Substitutions in a minibinder against an OmpR/PhoB-type domain

The starting design was a 94-residue helical minibinder that had no reliably predicted position on its target, an OmpR/PhoB-type domain-containing protein from Actinomycetota. All structures and outcomes here were computed, with binding judged from modelled complexes and never measured.

Target sequence: MANSPLGPAETAVLRVLVDRVGRVTGRPDLNRLAGLDGSERRCDAALVTLRRLLGPGSIKTIRRRGWMLSEQSVDSARFLLDSRR

Starting design: SPILEKQLKELVKIFKKLKKAAKKSKNKKKRKQFVKSADRMVKKIEKIIKNIDKYSDDELRHKIFVLNILAANGALMIKQQFERDKEEEKKKNQ

Folding the sequences together gives this model.
């Protein structure tokens, strides 16, 4: 397989954030919806990778609440998802 | 900066070429999804160019960096889709 920037964990996390544009998604919901229950490290690693691909400020950390995709990054996020296999 | 604006205009051309290339894919669902997504990226870049005076050079360089990553990923996906289309055609001819 060629050098795809999105692995399964990154794809799953990004899908959740795109599907919930405008809403803050907490860690339990993010892990459950992305299918990453039992591995906080995979979720955190995915978020780091996604921020590198989409740029700083692309995924906002909302203290004590969770994460939200920034509005300015929605089109880029959708393109990245649509560019995967 | 005139250099950064030129780079953004070249990126518009790249995403338009990706859109045109994707229209040749035999996978109707993936073709439709990617064509729509590529079109949205073209419009996003054109809006950045239109409002270019609202951004610092550092902001523009960062946007260009991300756009180049997206363009490369899109080009790879299209190459892989053409390879899959070619494999499917071989199976039908056997």
């Amino acid at each position: 397989m060629a050098n795809s920037p999105l692995g399964p964990a990154e794809t799953a996390v990004l899908r959740v954030l795109v599907d919930r544009v405008g809403r803050v998604t907490g860690r339990p919901d993010l892990n459950r919806l992305a299918g990453l229950d039992g591995s906080e490290r995979r979720c955190d690693a995915a978020l780091v990778t996604l921020r590198r691909l989409l740029g700083p400020g692309s995924i906002k950390t909302i203290r004590r609440r969770g994460w939200m995709l920034s509005e300015q990054s929605v089109d880029s996020a959708r393109f990245l998802l649509d560019s995967r296999r | 900066s005139p250099i950064l604006e030129k780079q953004l205009k070249e990126l518009v051309k790249i995403f338009k070429k990706l859109k045109k290339a994707a229209k040749k894919s035999k996978n109707k669902k993936k073709r439709k999804q990617f064509v729509k997504s590529a079109d949205r990226m073209v419009k996003k870049i054109e809006k950045i160019i239109k409002n270019i005076d609202k951004y610092s050079d550092d902001e523009l360089r960062h946007k260009i960096f991300v756009l180049n990553i997206l363009a490369a990923n899109g080009a790879l996906m299209i190459k892989q889709q053409f390879e899959r289309d070619k494999e499917e055609e071989k199976k039908k001819n056997q």

Each step was compared with the parent sequence, the best design up to that point. Substitutions always refer to the binder.

Step 1. R40F + K44R + N73F ranked worse than the starting design. Aromatic rings replaced a charged side chain in helix 2 and a polar one in helix 3, while position 44 stayed positive. Neither sequence docked convincingly, so contacts could not explain the decline.

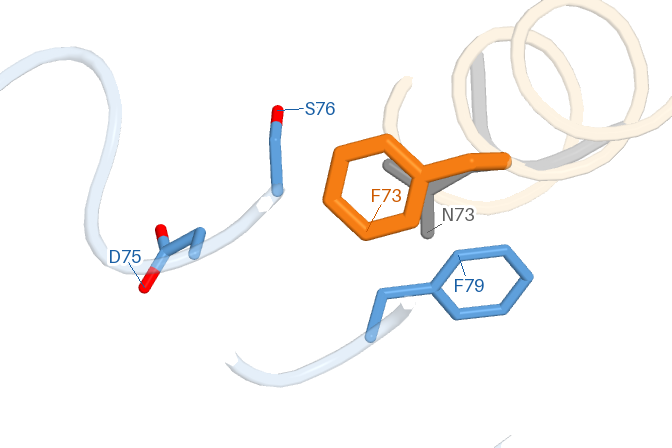
N73F near target Asp75, Ser76 and Phe79, with the old binder laid onto the new pose; close-ups show the old side chain in gray, the new in orange and target residues in blue. The close-ups each come from a single predicted structure, whose polar contacts are dashed; the discussion ignores those that don't recur across predictions.

Step 2. F34L + I69T left predicted binding essentially unchanged. The pair removed an aromatic ring from helix 2 and put a smaller, more polar residue in helix 3. The binder's placement remained uncertain, and the parent sequence was kept.

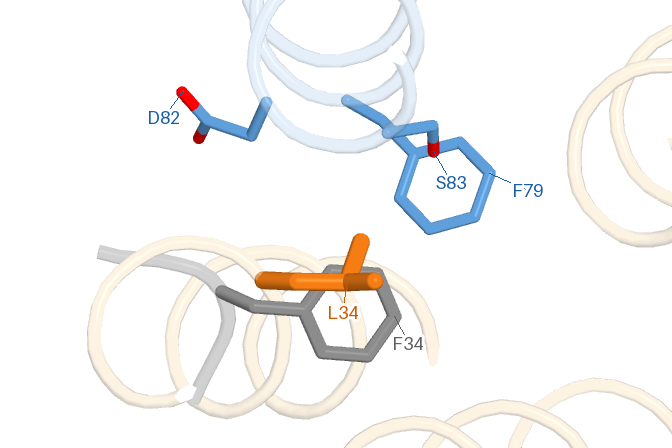
F34L beside target Phe79, Asp82 and Ser83.

Step 3. With M41Y + H62Y, computed binding went down. Tyrosine offers a broad ring and a hydrogen-bonding hydroxyl, but adding it to both helices 2 and 3 produced no dependable interface to interpret. Both substitutions were dropped.

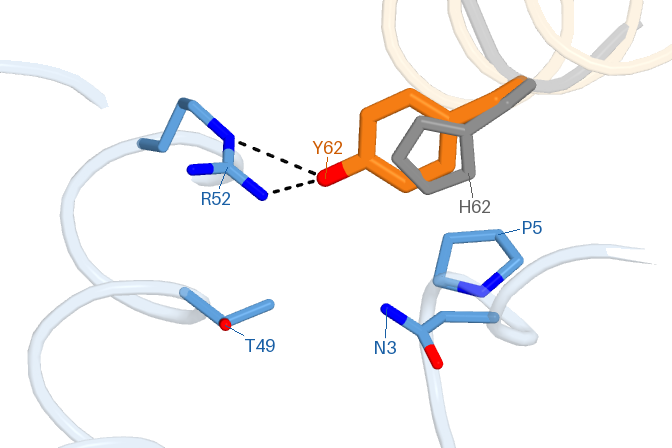
H62Y near target Asn3, Pro5, Thr49 and Arg52, with the old binder laid onto the new pose.

Step 4. S37E was disfavored by the calculation. A small hydroxyl side chain in helix 2 became longer and negatively charged. The decline belonged to this substitution alone, although without a trustworthy complex, size and charge could not be told apart as causes.

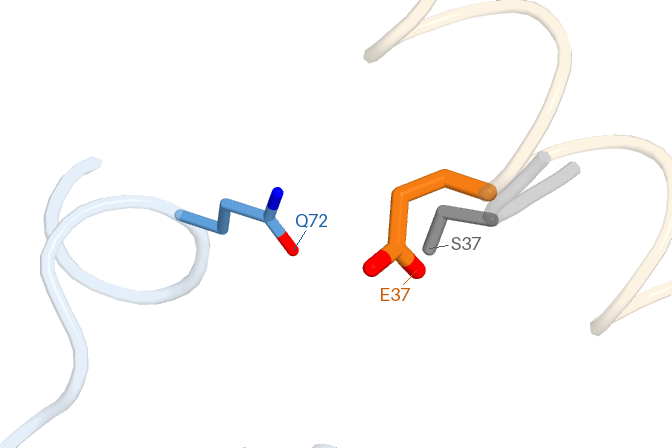
S37E near target Gln72, with the old binder superposed on the new pose.

Step 5. S37H + M77F ranked below the parent sequence. Position 37 again grew, this time to an imidazole, and a flexible methionine in helix 3 became a rigid aromatic. The binder still had no settled position, and neither substitution could be singled out.

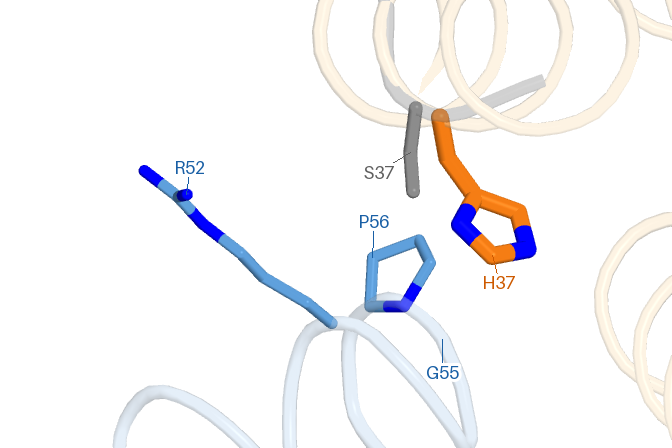
S37H near target Arg52, Gly55 and Pro56, with the old binder laid onto the new pose.

Step 6. F34M + K44R + N73G reduced predicted binding. Helix 2 lost a ring and traded one basic residue for another, while helix 3 received glycine, which tends to loosen helices. No reliable contacts were available to test that explanation, and the starting design remained the parent sequence.

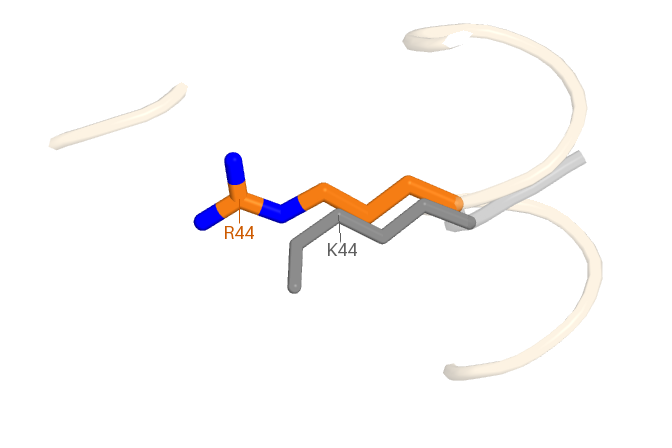
K44R, with the old binder laid onto the new pose and no target residue close enough to draw.

Step 7. For L70F + L76N, computed binding fell. One leucine in helix 3 became bulkier and the other polar, either of which could alter how the helix packed. The docking stayed unresolved and the cause unknown, and the pair was discarded.

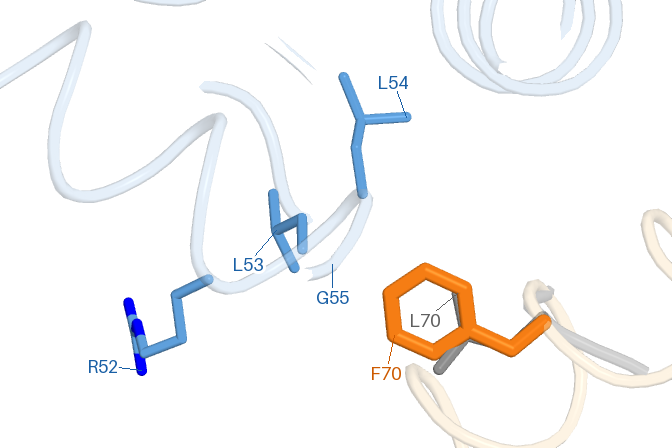
L70F near target Arg52, Leu53, Leu54 and Gly55, with the old binder superposed on the new pose.

Step 8. Q33K improved predicted binding and became the parent sequence. The binder now took a defined position, in which its new Lys33, in helix 2, grazed target Asp82. Replacing a neutral amide with a positive charge near this acid may have helped to orient the binder, although so light a contact hardly explained the whole change.

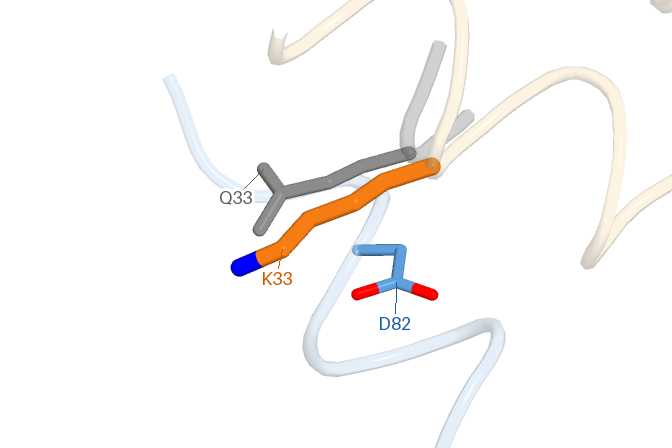
Q33K beside target Asp82.

Step 9. With N73L + Q80M, the modelled interface deteriorated sharply. In helix 3 of the parent sequence, Asn73 had rested against target Pro5 and Leu80, and Gln80 had lain against target Arg85 and hydrogen-bonded to it. The variant could no longer be placed reliably. Methionine's inability to replace that polar bond was a possible cause, but the leucine could also have contributed.

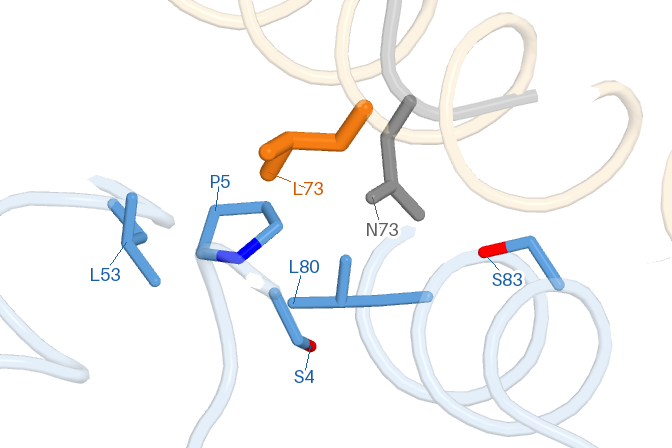
N73L among target Pro5, Leu53, Leu80 and Ser83.

Step 10. K44F made little difference to computed binding. Binder Lys44 had donated a hydrogen bond to the backbone of target Gln72, whereas phenylalanine only brushed target Gln72 and Ser76. Binder Met41 gained packing against target Ser76, perhaps offsetting the lost bond. The parent sequence stayed as it was.

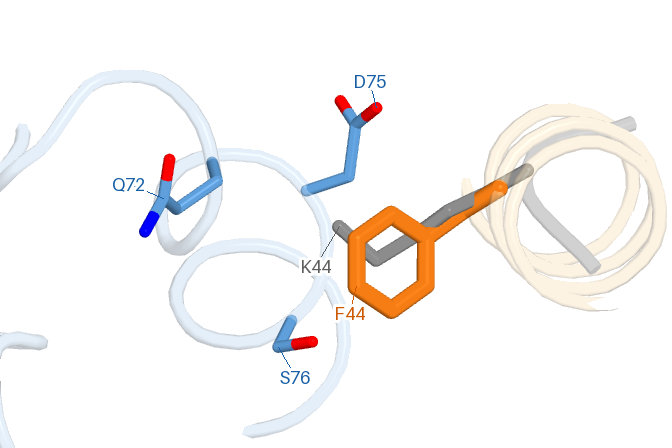
K44F beside target Gln72, Asp75 and Ser76.

Step 11. K33R + F34E + K44M ranked far worse. These helix 2 positions had provided the light touch on target Asp82, packing on target Phe79 and Ser83, and the bond to target Gln72, respectively. The variant lost its defined position. Arginine preserved the charge at 33, and step 10 had shown the Lys44 bond to be dispensable, so suspicion fell on a glutamate replacing a ring against Phe79. That remained an inference.

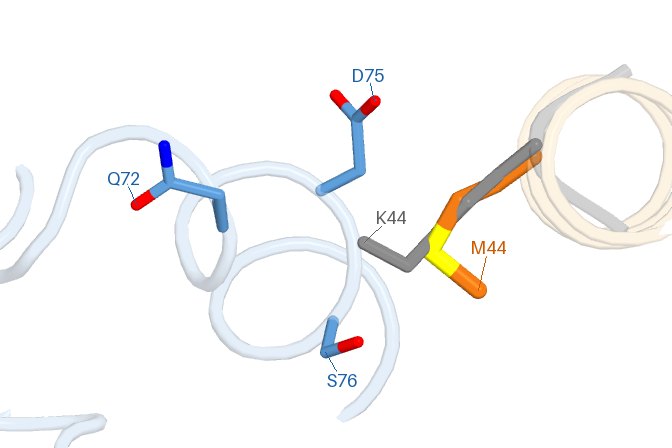
K44M near target Gln72, Asp75 and Ser76, with the variant laid onto the earlier design's pose.

Step 12. K44F + M77H was favored by the calculation, and both substitutions were carried forward. Phe44 again gave up the bond to target Gln72, and only skimmed that residue, Asp75 and Ser76. In helix 3, His77 kept methionine's packing on target Ser83 and added hydrogen bonds to the backbone of target Ser83 and Arg84. Binder Ser37 also gained a hydrogen bond to target Asp82, and binder Met41 settled against target Ser76. Since K44F alone had been neutral, the gain pointed to histidine, whose ring can both pack and bond to exposed backbone at a helix end.

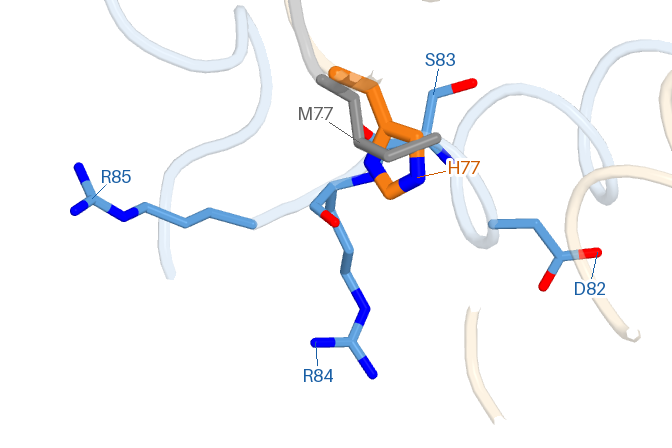
M77H beside target Asp82, Ser83, Arg84 and Arg85.

Step 13. V66I + Q80N ranked about level with the parent sequence and was not kept. In helix 3, the larger Ile66 retained valine's contact with target Leu54 and reached Gly55 too. Binder Gln80, by now only glancing off target Ala2, Asn3 and Arg85, gave way to an asparagine that hydrogen-bonded to Asn3. However, binder Met41 lost its packing on target Ser76, so gains and losses may have cancelled.

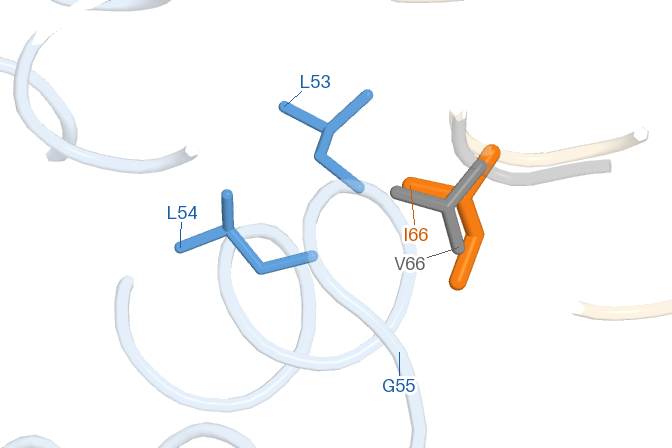
V66I beside target Leu53, Leu54 and Gly55.

Step 14. With F15Y + N27D + Q80D, computed binding went up, and all three entered the parent sequence. Tyr15 in helix 1 lay against target Phe79 as phenylalanine had, and loop position 27 made no lasting target contact in either form. Asp80 replaced glutamine's faint contacts with packing and a salt bridge to target Arg85. Elsewhere, binder Lys33 pressed closer to target Asp82, while binder Lys30 lost a hydrogen bond to the Arg85 backbone. The new charge pair was the likeliest source of the gain, though it was not tested alone.

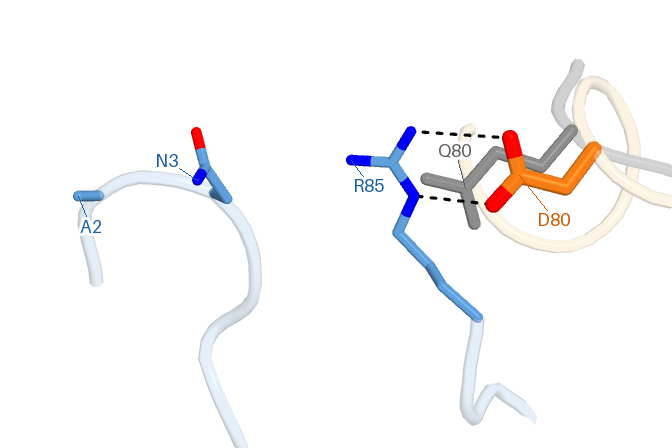
Q80D near target Ala2, Asn3 and Arg85.

Step 15. K33L + G74P greatly reduced predicted binding. Binder Lys33 had lain against target Asp82, and binder Gly74 had just reached target Phe79 and Ser83. The variant had no credible docking. Leucine removed a positive charge beside an acid, and proline, lacking a backbone NH, could have distorted helix 3 where it approached the target. Either might have been enough.

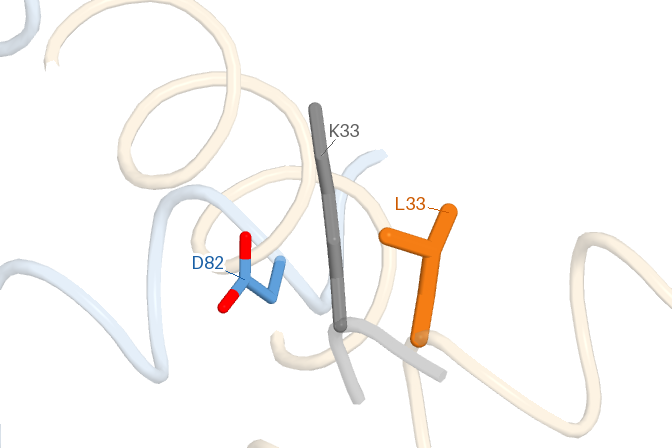
K33L near target Asp82, with the variant laid onto the earlier design's pose.

Step 16. H62Q + N73I improved the modelled interface and gave a new parent sequence. In helix 3, His62 had covered target Gly55 and Pro56, while Gln62 kept only Pro56. Asn73 had by then contacted just target Pro5, whereas Ile73 reached Leu80 as well, a plausible fit for a nonpolar side chain. The gain came despite binder Arg84 nearing the like-charged target Arg85. It could not be assigned to isoleucine alone, and leucine here had accompanied a steep decline in step 9, so hydrophobicity was no guarantee.

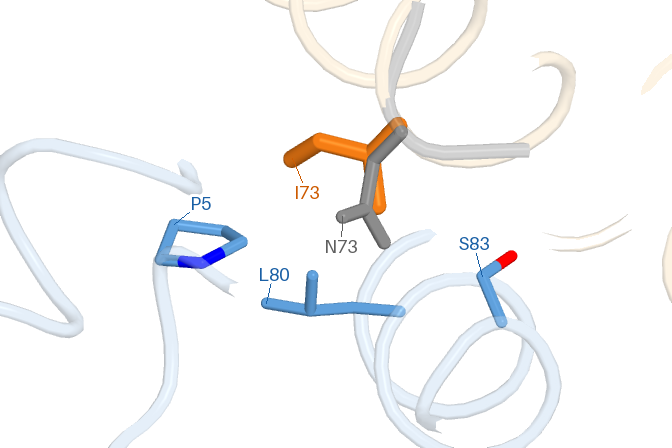
N73I among target Pro5, Leu80 and Ser83.

Step 17. Y15F left predicted binding about the same, and tyrosine was retained. Either ring in helix 1 sat against target Phe79, suggesting that the hydroxyl added little. This reversal also made F15Y an unlikely source of the gain in step 14.

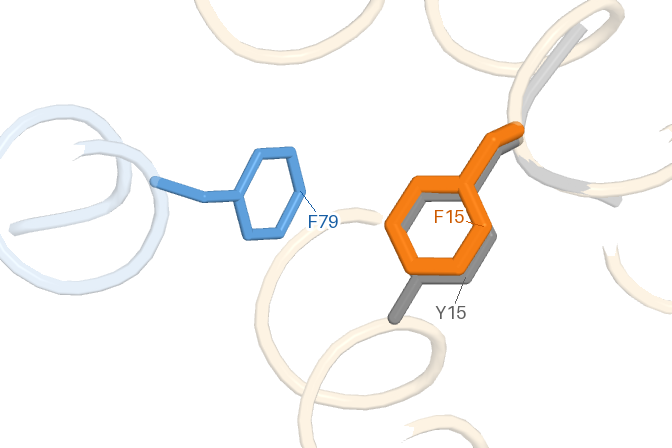
Y15F beside target Phe79.

Step 18. F34M + S37R was strongly disfavored by the calculation. In helix 2, Phe34 had nestled against target Phe79 and Ser83, while Ser37 had fitted against target Phe79 and Asp82 and hydrogen-bonded to the latter. The variant lost any dependable placement and was dropped. Arginine might have paired with Asp82 but was perhaps too large for this spot, and methionine lacked the flat packing face of phenylalanine. Their effects could not be separated.

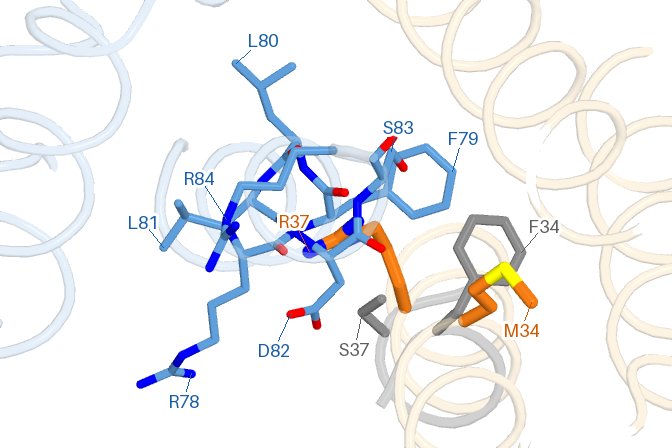
F34M + S37R near target Arg78, Phe79, Asp82 and Ser83, with the variant laid onto the earlier design's pose.

The best design overall came from step 16 and carried F15Y + N27D + Q33K + K44F + H62Q + N73I + M77H + Q80D. It ranked far better than the starting design, and its interface was predicted with confidence.

Final design: SPILEKQLKELVKIYKKLKKAAKKSKDKKKRKKFVKSADRMVKFIEKIIKNIDKYSDDELRQKIFVLNILAAIGALHIKDQFERDKEEEKKKNQ

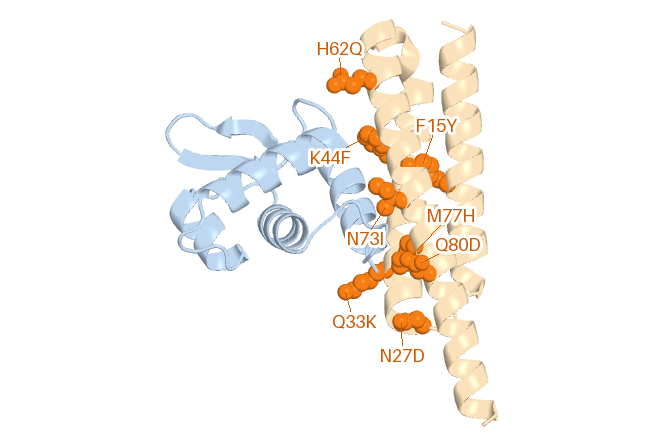
The whole final complex, with the target in pale blue, the binder in pale orange and side chains that differ from the start as orange spheres.

The predictions favored a binder that covered the target's last helix, around Phe79, with mostly nonpolar side chains. Binder Tyr15, Phe34, Met41 and Leu70 all met that ring, and either tyrosine or phenylalanine served at 15. Binder Ile73 lay against target Pro5 and Leu80, while binder Val66 and Gln62 extended the interface to target Leu54 and Pro56.

Beside that patch, the calculation favored matched polar groups: a small serine at 37 bonding to target Asp82, histidine at 77 bonding to the backbone of target Ser83 and Arg84, and aspartate at 80 pairing with target Arg85, whose backbone again bonded to binder Lys30. Lysine at 33 gave the only gain from a lone substitution, although it was not among the final model's main contacts. Position 44 tolerated losing its hydrogen bond.

The predictions argued against larger residues at 37, since every variant with one ranked worse. On weaker evidence from combined substitutions, they also disfavored replacing Phe34 in the docked binder, putting leucine at 33 or methionine at 80, and placing proline in helix 3. Binder Arg40 and Arg84 remained close to target Arg78 and Arg85, respectively, and whether relieving those like-charge pairs would improve predicted binding was left open.